Mutations in a nanobody designed against a Rieske domain-containing protein

The target is a Rieske domain-containing protein from the FCB group: MFCYAPCRHSDGVGMGRWIRVAKAYDIPAGEQATVDAEGTPIAIFNIDGVYHAISDICIHLGASLGEGWLDDHLIICPWHGWRFDVRTGASDFSDQVCIKRYEVAVKETELYVHL

The starting nanobody, numbered sequentially along its chain, is: QVQLVESGGGPVEAGGSLRLSCAASGRDLSTYSFAWFRQAPGKEREFLSVLFWSDGSTSIADSVKGRFTMSRDPAKITVYLQMNGLKPEDTAVYYCAAQRRRSGSSGIRLRGSQDWGQGTQVTVSS

Here is the predicted structure of the unmutated complex.
């Protein structure tokens, strides 16, 4: 069962809001987390000091992407191995299949996600 | 962090079977998940299977479901990949990996750095 969303850049810049979700030090380089942004589960990945955020819900069967395996910039779903680029949300097998991407910022040692 | 050592690879004829082993060393494995991956030359790593150490539950990638099975021996602190009906396209280096769940502040679900074994070569002749 698939739920498709078009791959796109964040649409919420300027109209949404920033939600504090974690301490930056909780997610050091090479690590990842699932966080809650006011009821929206979001996976955050720290790759070489740069944070990326995507929806935590894998579109295949709803597995948590924050619990998956990171291979360079590709998050591998922990149940069946679907892969998504954490920088863009795009799958590596179809430009019509992607996970929603969110903007991430660090301010005063806190991580924020823009909804 | 755990150390992982794979073994059991080698040449095999098409249609044959192999069982790969991944011996783990480390403490408090109850928060770990273990996975098998493979990588053929020039290709990205392919996820095959995961096992959650706490209850031994597993999941298998669609591409190998029905042919590959993951299991563990808690006494030997070892995970296995049973591979049946092998095909030439299964030729690859097979890797064992582990990662640990940990809790952060405010109940955030964290995954620590991933540990990888050195890999074991499987070569399936036609």
């Amino acid at each position: 069962m698939f739920c498709y969303a078009p791959c796109r850049h964040s649409d919420g810049v300027g109209m949404g809001r920033w939600i504090r979700v974690a301490k930056a030090y909780d997610i050091p380089a090479g690590e990842q987390a699932t966080v809650d942004a006011e009821g929206t589960p979001i996976a955050i990945f720290n790759i070489d000091g740069v944070y990326h955020a995507i929806s935590d819900i894998c579109i295949h069967l709803g597995a948590s992407l924050g619990e998956g395996w990171l291979d360079d910039h590709l998050i591998i779903c922990p149940w069946h191995g679907w892969r998504f680029d954490v920088r863009t949300g795009a799958s590596d097998f179809s430009d019509q299949v992607c996970i929603k991407r969110y903007e991430v910022a660090v301010k005063e040692t806190e991580l924020y996600v823009h909804l | 962090q755990v150390q992982l050592v794979e073994s059991g690879g080698g040449p095999v004829e098409a249609g044959g079977s192999l069982r790969l082993s991944c011996a783990a060393s480390g403490r408090d494995l109850s928060t770990y998940s273990f996975a098998w991956f493979r990588q053929a030359p020039g290709k990205e790593r392919e996820f095959l299977s995961v096992l959650f150490w706490s209850d031994g539950s597993t999941s298998i990638a669609d591409s190998v479901k029905g042919r590959f099975t993951m299991s563990r021996d808690p006494a030997k602190i070892t995970v296995y990949l049973q591979m049946n009906g092998l095909k030439p396209e299964d030729t690859a280096v097979y890797y064992c990996a582990a990662q640990r769940r940990r809790s952060g502040s405010s109940g955030i679900r964290l995954r620590g750095s991933q540990d990888w074994g050195q890999g074991t070569q499987v070569t399936v002749s036609s």

All structures and binding effects described here come from computation rather than measurement.

The first candidate changes A to G at position 98 and S to T at position 105, both in the binder's CDR3 loop. Per the model, the pair probably leaves recognition of the target intact. Residue 98 only grazes target W69 in either form. S105 hydrogen-bonds to target D26, whereas T105 has no lasting contact, so that bond appears dispensable in this setting. The starting design remains the parent.

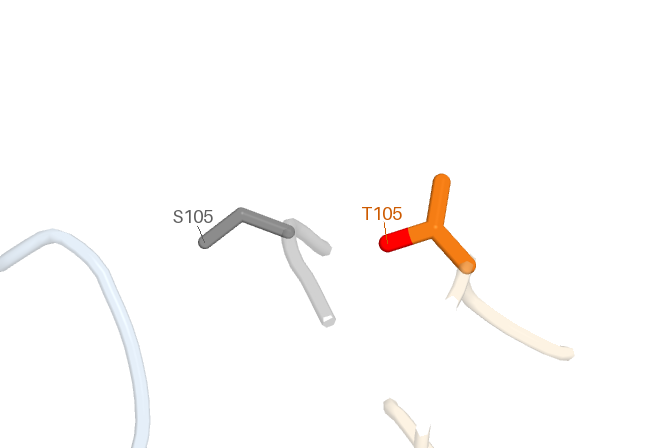
S to T at position 105, with the old binder laid onto the new pose, the old side chain gray and the new orange; target residues, elsewhere blue, are too distant to be drawn. Each close-up shows one of several predicted models, with close polar atoms joined by dashes; the text follows the consensus of the predictions, so the two can differ.

The second candidate changes L to I at CDR3 position 110, a predicted improvement on the parent. Leucine rests against target D26 and A33, and isoleucine against D26 and E31. Some contacts elsewhere disappear, including the salt bridge from binder R109 to target D56, so the contacts do not readily explain the gain. This candidate becomes the parent.

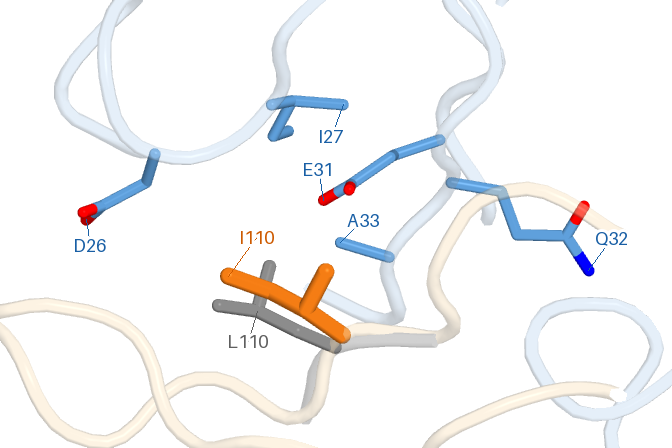
L to I at position 110, beside target D26, E31 and A33.

Changing S to G at position 105 looks, in the prediction, like a step backward. The parent's serine hydrogen-bonds to target D26 through both backbone and side chain, while glycine hardly reaches it. Since threonine also gives up this contact without an evident penalty, the added flexibility of glycine may be the problem. Serine stays.

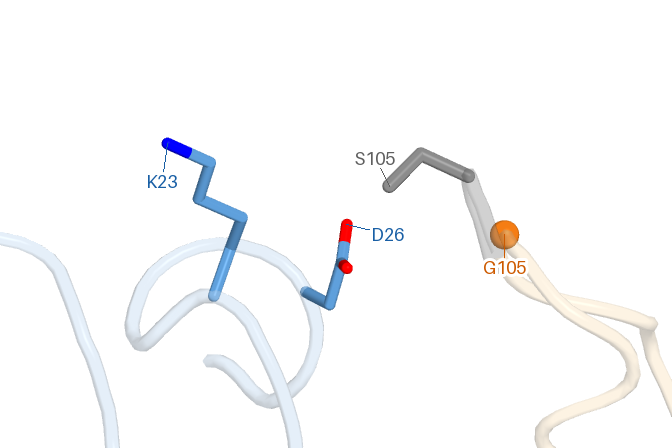
S to G at position 105, beside target K23 and D26.

It seems that R to I at CDR3 position 109 is unfavorable to modelled binding. Arginine lies against target T34, pairs with its backbone and forms a salt bridge with target E67. Isoleucine, uncharged and branched near the backbone, keeps none of these interactions, which plausibly accounts for the loss. The parent is retained.

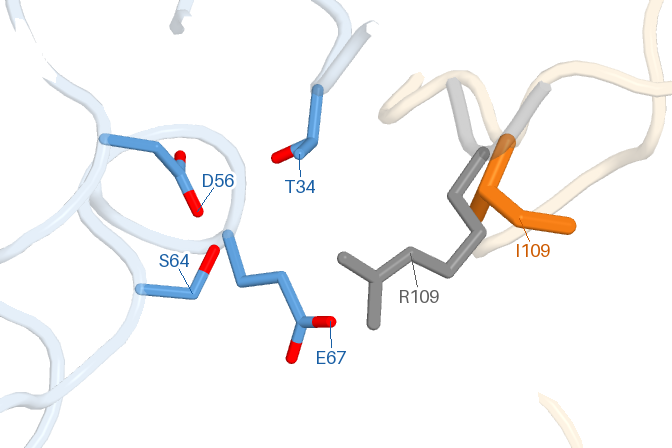
R to I at position 109, with target T34, D56, S64 and E67.

If I to F at position 108 and G to L at position 112 are made together in CDR3, binding is predicted to be poorer. F108 spreads beyond target V35 onto A22, D26, I27 and A33. L112, replacing a loosely placed glycine, meets target Q32 and E67 and pairs with the Q32 backbone. However, binder R102 and S105 lose hydrogen bonds to target D26, and binder R109 loses its salt bridge. These losses may outweigh the added packing, though neither mutation can be blamed separately. Both are dropped.

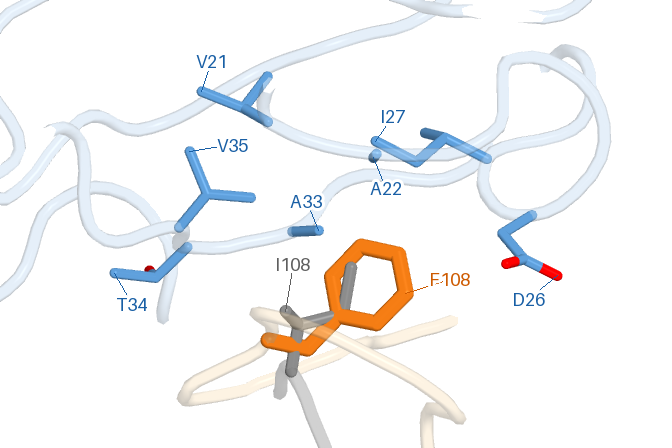
I to F at position 108, among target A22, D26, I27, A33 and V35.

Incorporating Q to R at position 99 and Q to R at position 114, both in CDR3, is expected to reduce affinity sharply. R99 keeps the glutamine's contacts with target G68 and W69 and adds a hydrogen bond to the E67 backbone. R114, like Q114, lies against target W69 and L70 and bonds to the L70 backbone. The contacts leave the decline unexplained, and the parent stands.

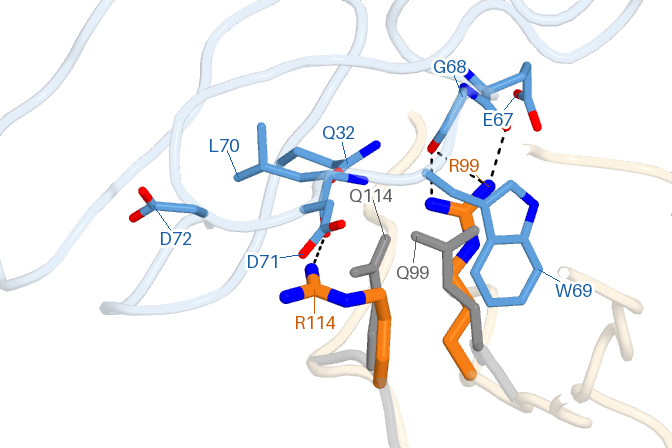
Q to R at positions 99 and 114, along target E67, G68, W69 and L70.

According to the model, Q to R at position 99 alone probably enhances recognition. Arginine again bonds to the backbones of target E67 and G68, where glutamine reaches only G68, and binder R45 now rests on target D71. A guanidinium group suits backbone carbonyls and an adjacent ring such as target W69, which may explain the benefit. The comparison also implicates R114 in the preceding decline, at least alongside R99. R99 is carried forward.

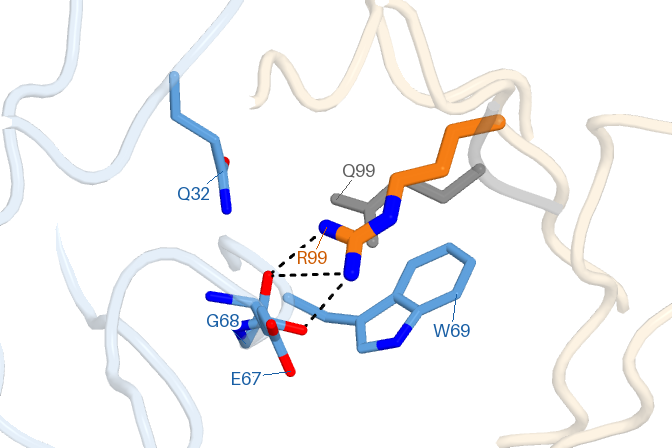
Q to R at position 99, beside target Q32, E67, G68 and W69.

The next candidate combines I to Q at position 108 with S to K at position 113 in CDR3, a computed improvement on the parent. I108 only skims the target in this parent, whereas Q108 sits against target V35 and hydrogen-bonds to the V21 backbone. Residue 113 stays marginal near target G30 and E31, although lysine may complement the negative charge there. Binder I110 shifts from target D26 and E31 to A33. The credit cannot be divided, and both mutations enter the parent.

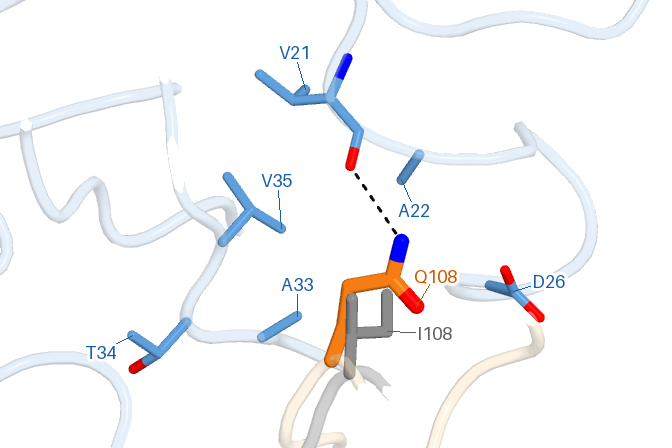
I to Q at position 108, with target V21, A22 and V35.

The candidate with A to R at CDR3 position 97 looks like a large step backward in the model. Both residues contact target W69; arginine adds a hydrogen bond to the target's L70 backbone, and binder R45 trades packing on target D71 for a salt bridge. These contacts do not explain the loss, though fitting a long, charged side chain into an alanine's space may be costly. Alanine is kept.

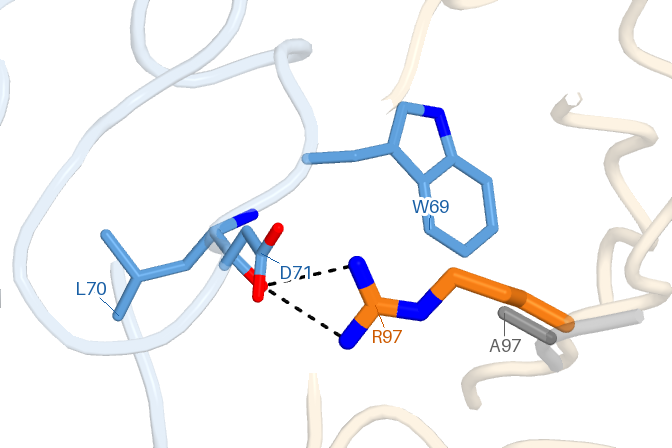
A to R at position 97, beside target W69, L70 and D71.

Placed in the parent, G to F at CDR3 position 104 seems unfavorable to predicted binding. The ring presses against target D26, which glycine only brushes, but neighbouring binder S105 loses its hydrogen bonds to that aspartate. A bulky residue here may distort the loop, and the mutation is discarded.

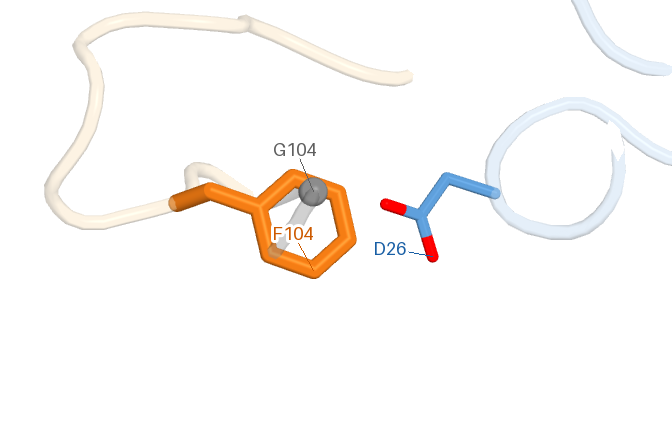
G to F at position 104, beside target D26.

If G to R at position 104 is made instead, computed binding is likely to be far poorer. Arginine gains packing and a salt bridge with target D26, yet binder S105 again loses its bonds. That both aromatic and complementary charged replacements fare badly suggests a need for glycine's small size or backbone freedom. G104 remains.

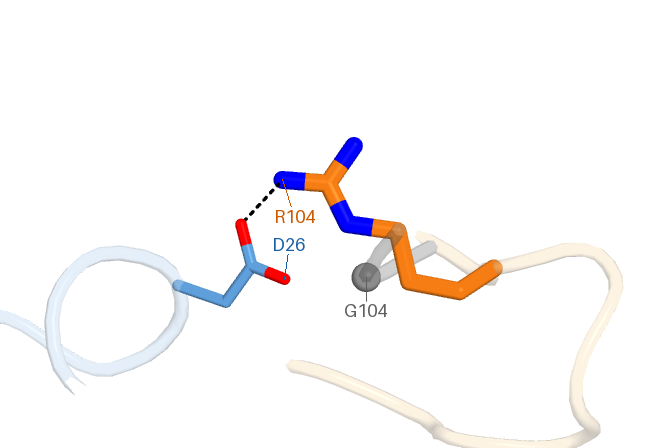
G to R at position 104, beside target D26.

Incorporating A to R at position 97 with R to F at CDR3 position 111 is predicted to reduce affinity. R97 again adds its bond to target L70. F111 preserves the backbone pairing with target Q32 and extends the packing on Q32 and E67 to G66, but forfeits the E67 salt bridge. The decline is milder than with R97 alone, so F111 need not be harmful in itself. Neither is adopted.

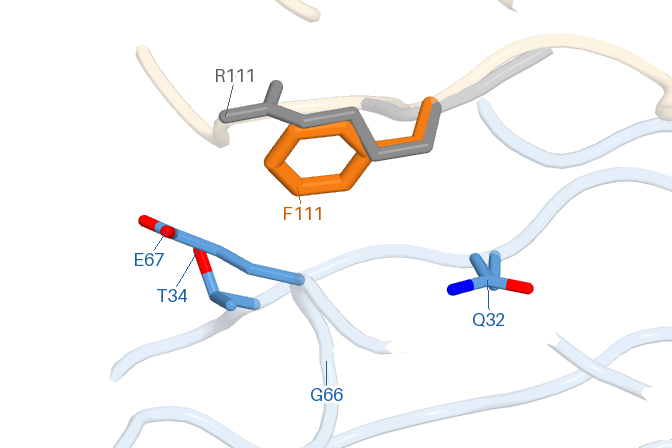
R to F at position 111, with target Q32, T34, G66 and E67.

Per the model, A to R at position 97 together with I to F at position 110 probably impairs recognition severely. The parent's A97 and I110 contact target W69 and A33 respectively, but the candidate cannot be placed reliably on the target. Because R97 is already very damaging alone, the effect of F110 is unresolved. The parent is unchanged.

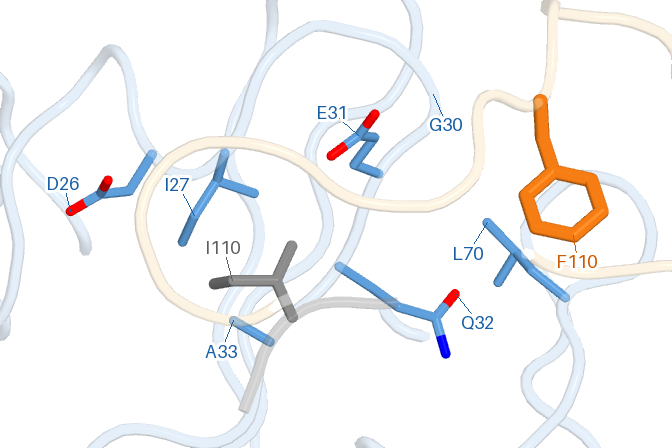
I to F at position 110, with the candidate laid onto the parent's pose near target D26, E31 and A33.

Changing S to W at CDR3 position 106 looks neutral in the prediction. Serine scarcely meets target D26, while tryptophan covers target R20, V21, A22, K23 and E110, and binder I110 loses its hold on target A33. The wider contact brings no net benefit, perhaps because much of this surface is charged. The parent keeps serine.

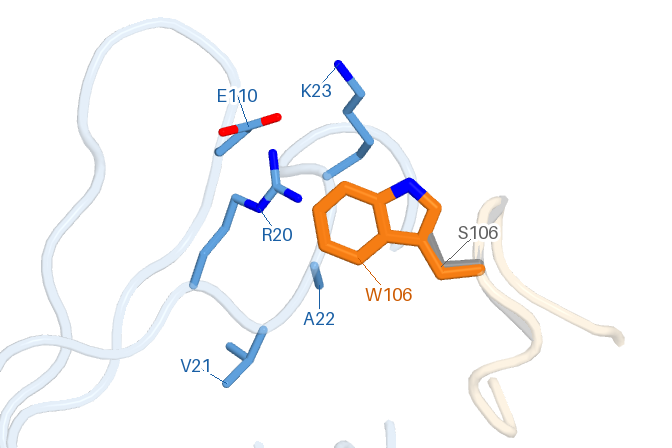
S to W at position 106, with target R20, V21, A22, K23 and E110.

It seems that G to K at position 112 is strongly unfavorable to modelled binding. Glycine lightly touches target G30 and E31; lysine leans on E31 without forming a salt bridge. Binder Q108 loses its contacts with target V21 and V35, and binder D62, in the framework, loses its hydrogen bond to target H80. As with the candidate containing L112, added bulk may unsettle other contacts. Glycine is retained.

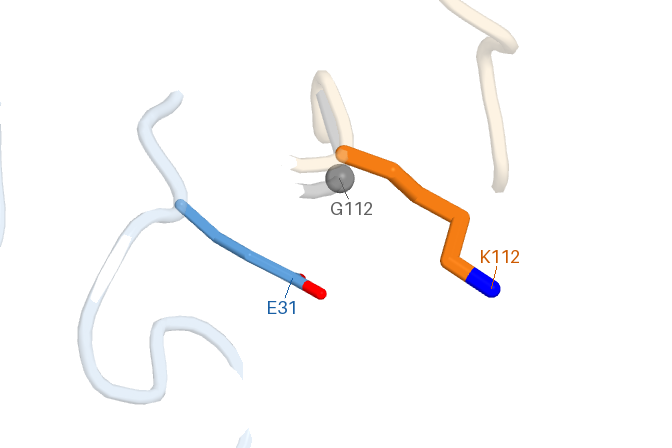
G to K at position 112, beside target E31.

If I to T at position 110 is made, binding is expected to be much poorer. The smaller, polar threonine gives up isoleucine's packing against target A33. Binder Q108 switches its hydrogen bond from target V21 to D26, and binder D62 releases target H80. A larger aliphatic side chain may be needed to seat the loop, and isoleucine stays.

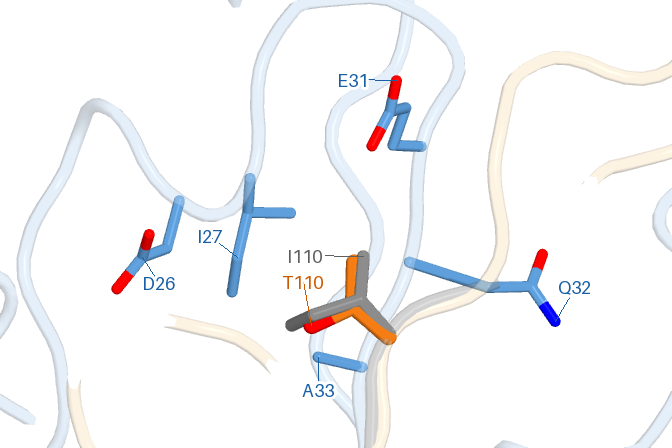
I to T at position 110, with target D26, E31, Q32 and A33.

The best design overall carries R99, Q108, I110 and K113. It has a confidently modelled interface and is predicted to bind far better than the starting nanobody: QVQLVESGGGPVEAGGSLRLSCAASGRDLSTYSFAWFRQAPGKEREFLSVLFWSDGSTSIADSVKGRFTMSRDPAKITVYLQMNGLKPEDTAVYYCAARRRRSGSSGQRIRGKQDWGQGTQVTVSS

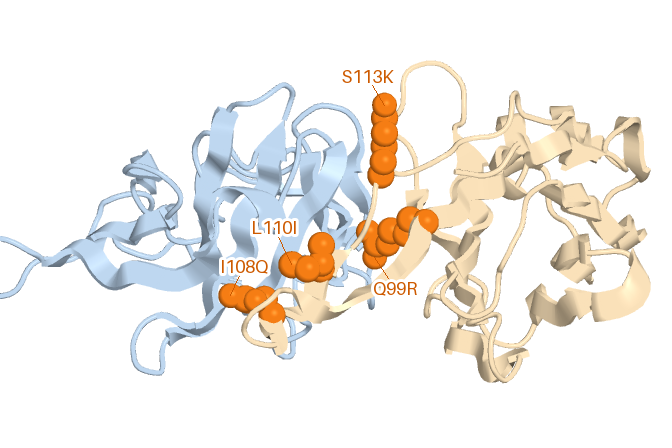
The final complex, with the target pale blue, the binder pale orange and the side chains that differ from the start as orange spheres.

The predictions favor a binder that engages two regions of this target. Around target W69 they favor close packing by binder A35, F37 and a small A97, with arginine at 99 and glutamine at 114 bonding to the nearby target backbone. Along the target strand from Q32 to T34, binder R109 and R111 supply backbone pairing while forming salt bridges to target E67, and isoleucine between them is preferred to leucine or threonine. Binder Q108 and K113 are favored as a pair, while R102 and S105 hold the loop against target E31 and D26.

The predictions disfavor arginine at binder position 97, or at 114 alongside R99, as well as glycine at 105, isoleucine at 109 and large replacements for the glycines at 104 and 112. Added packing tends not to help when it displaces the loop's existing hydrogen bonds and salt bridges.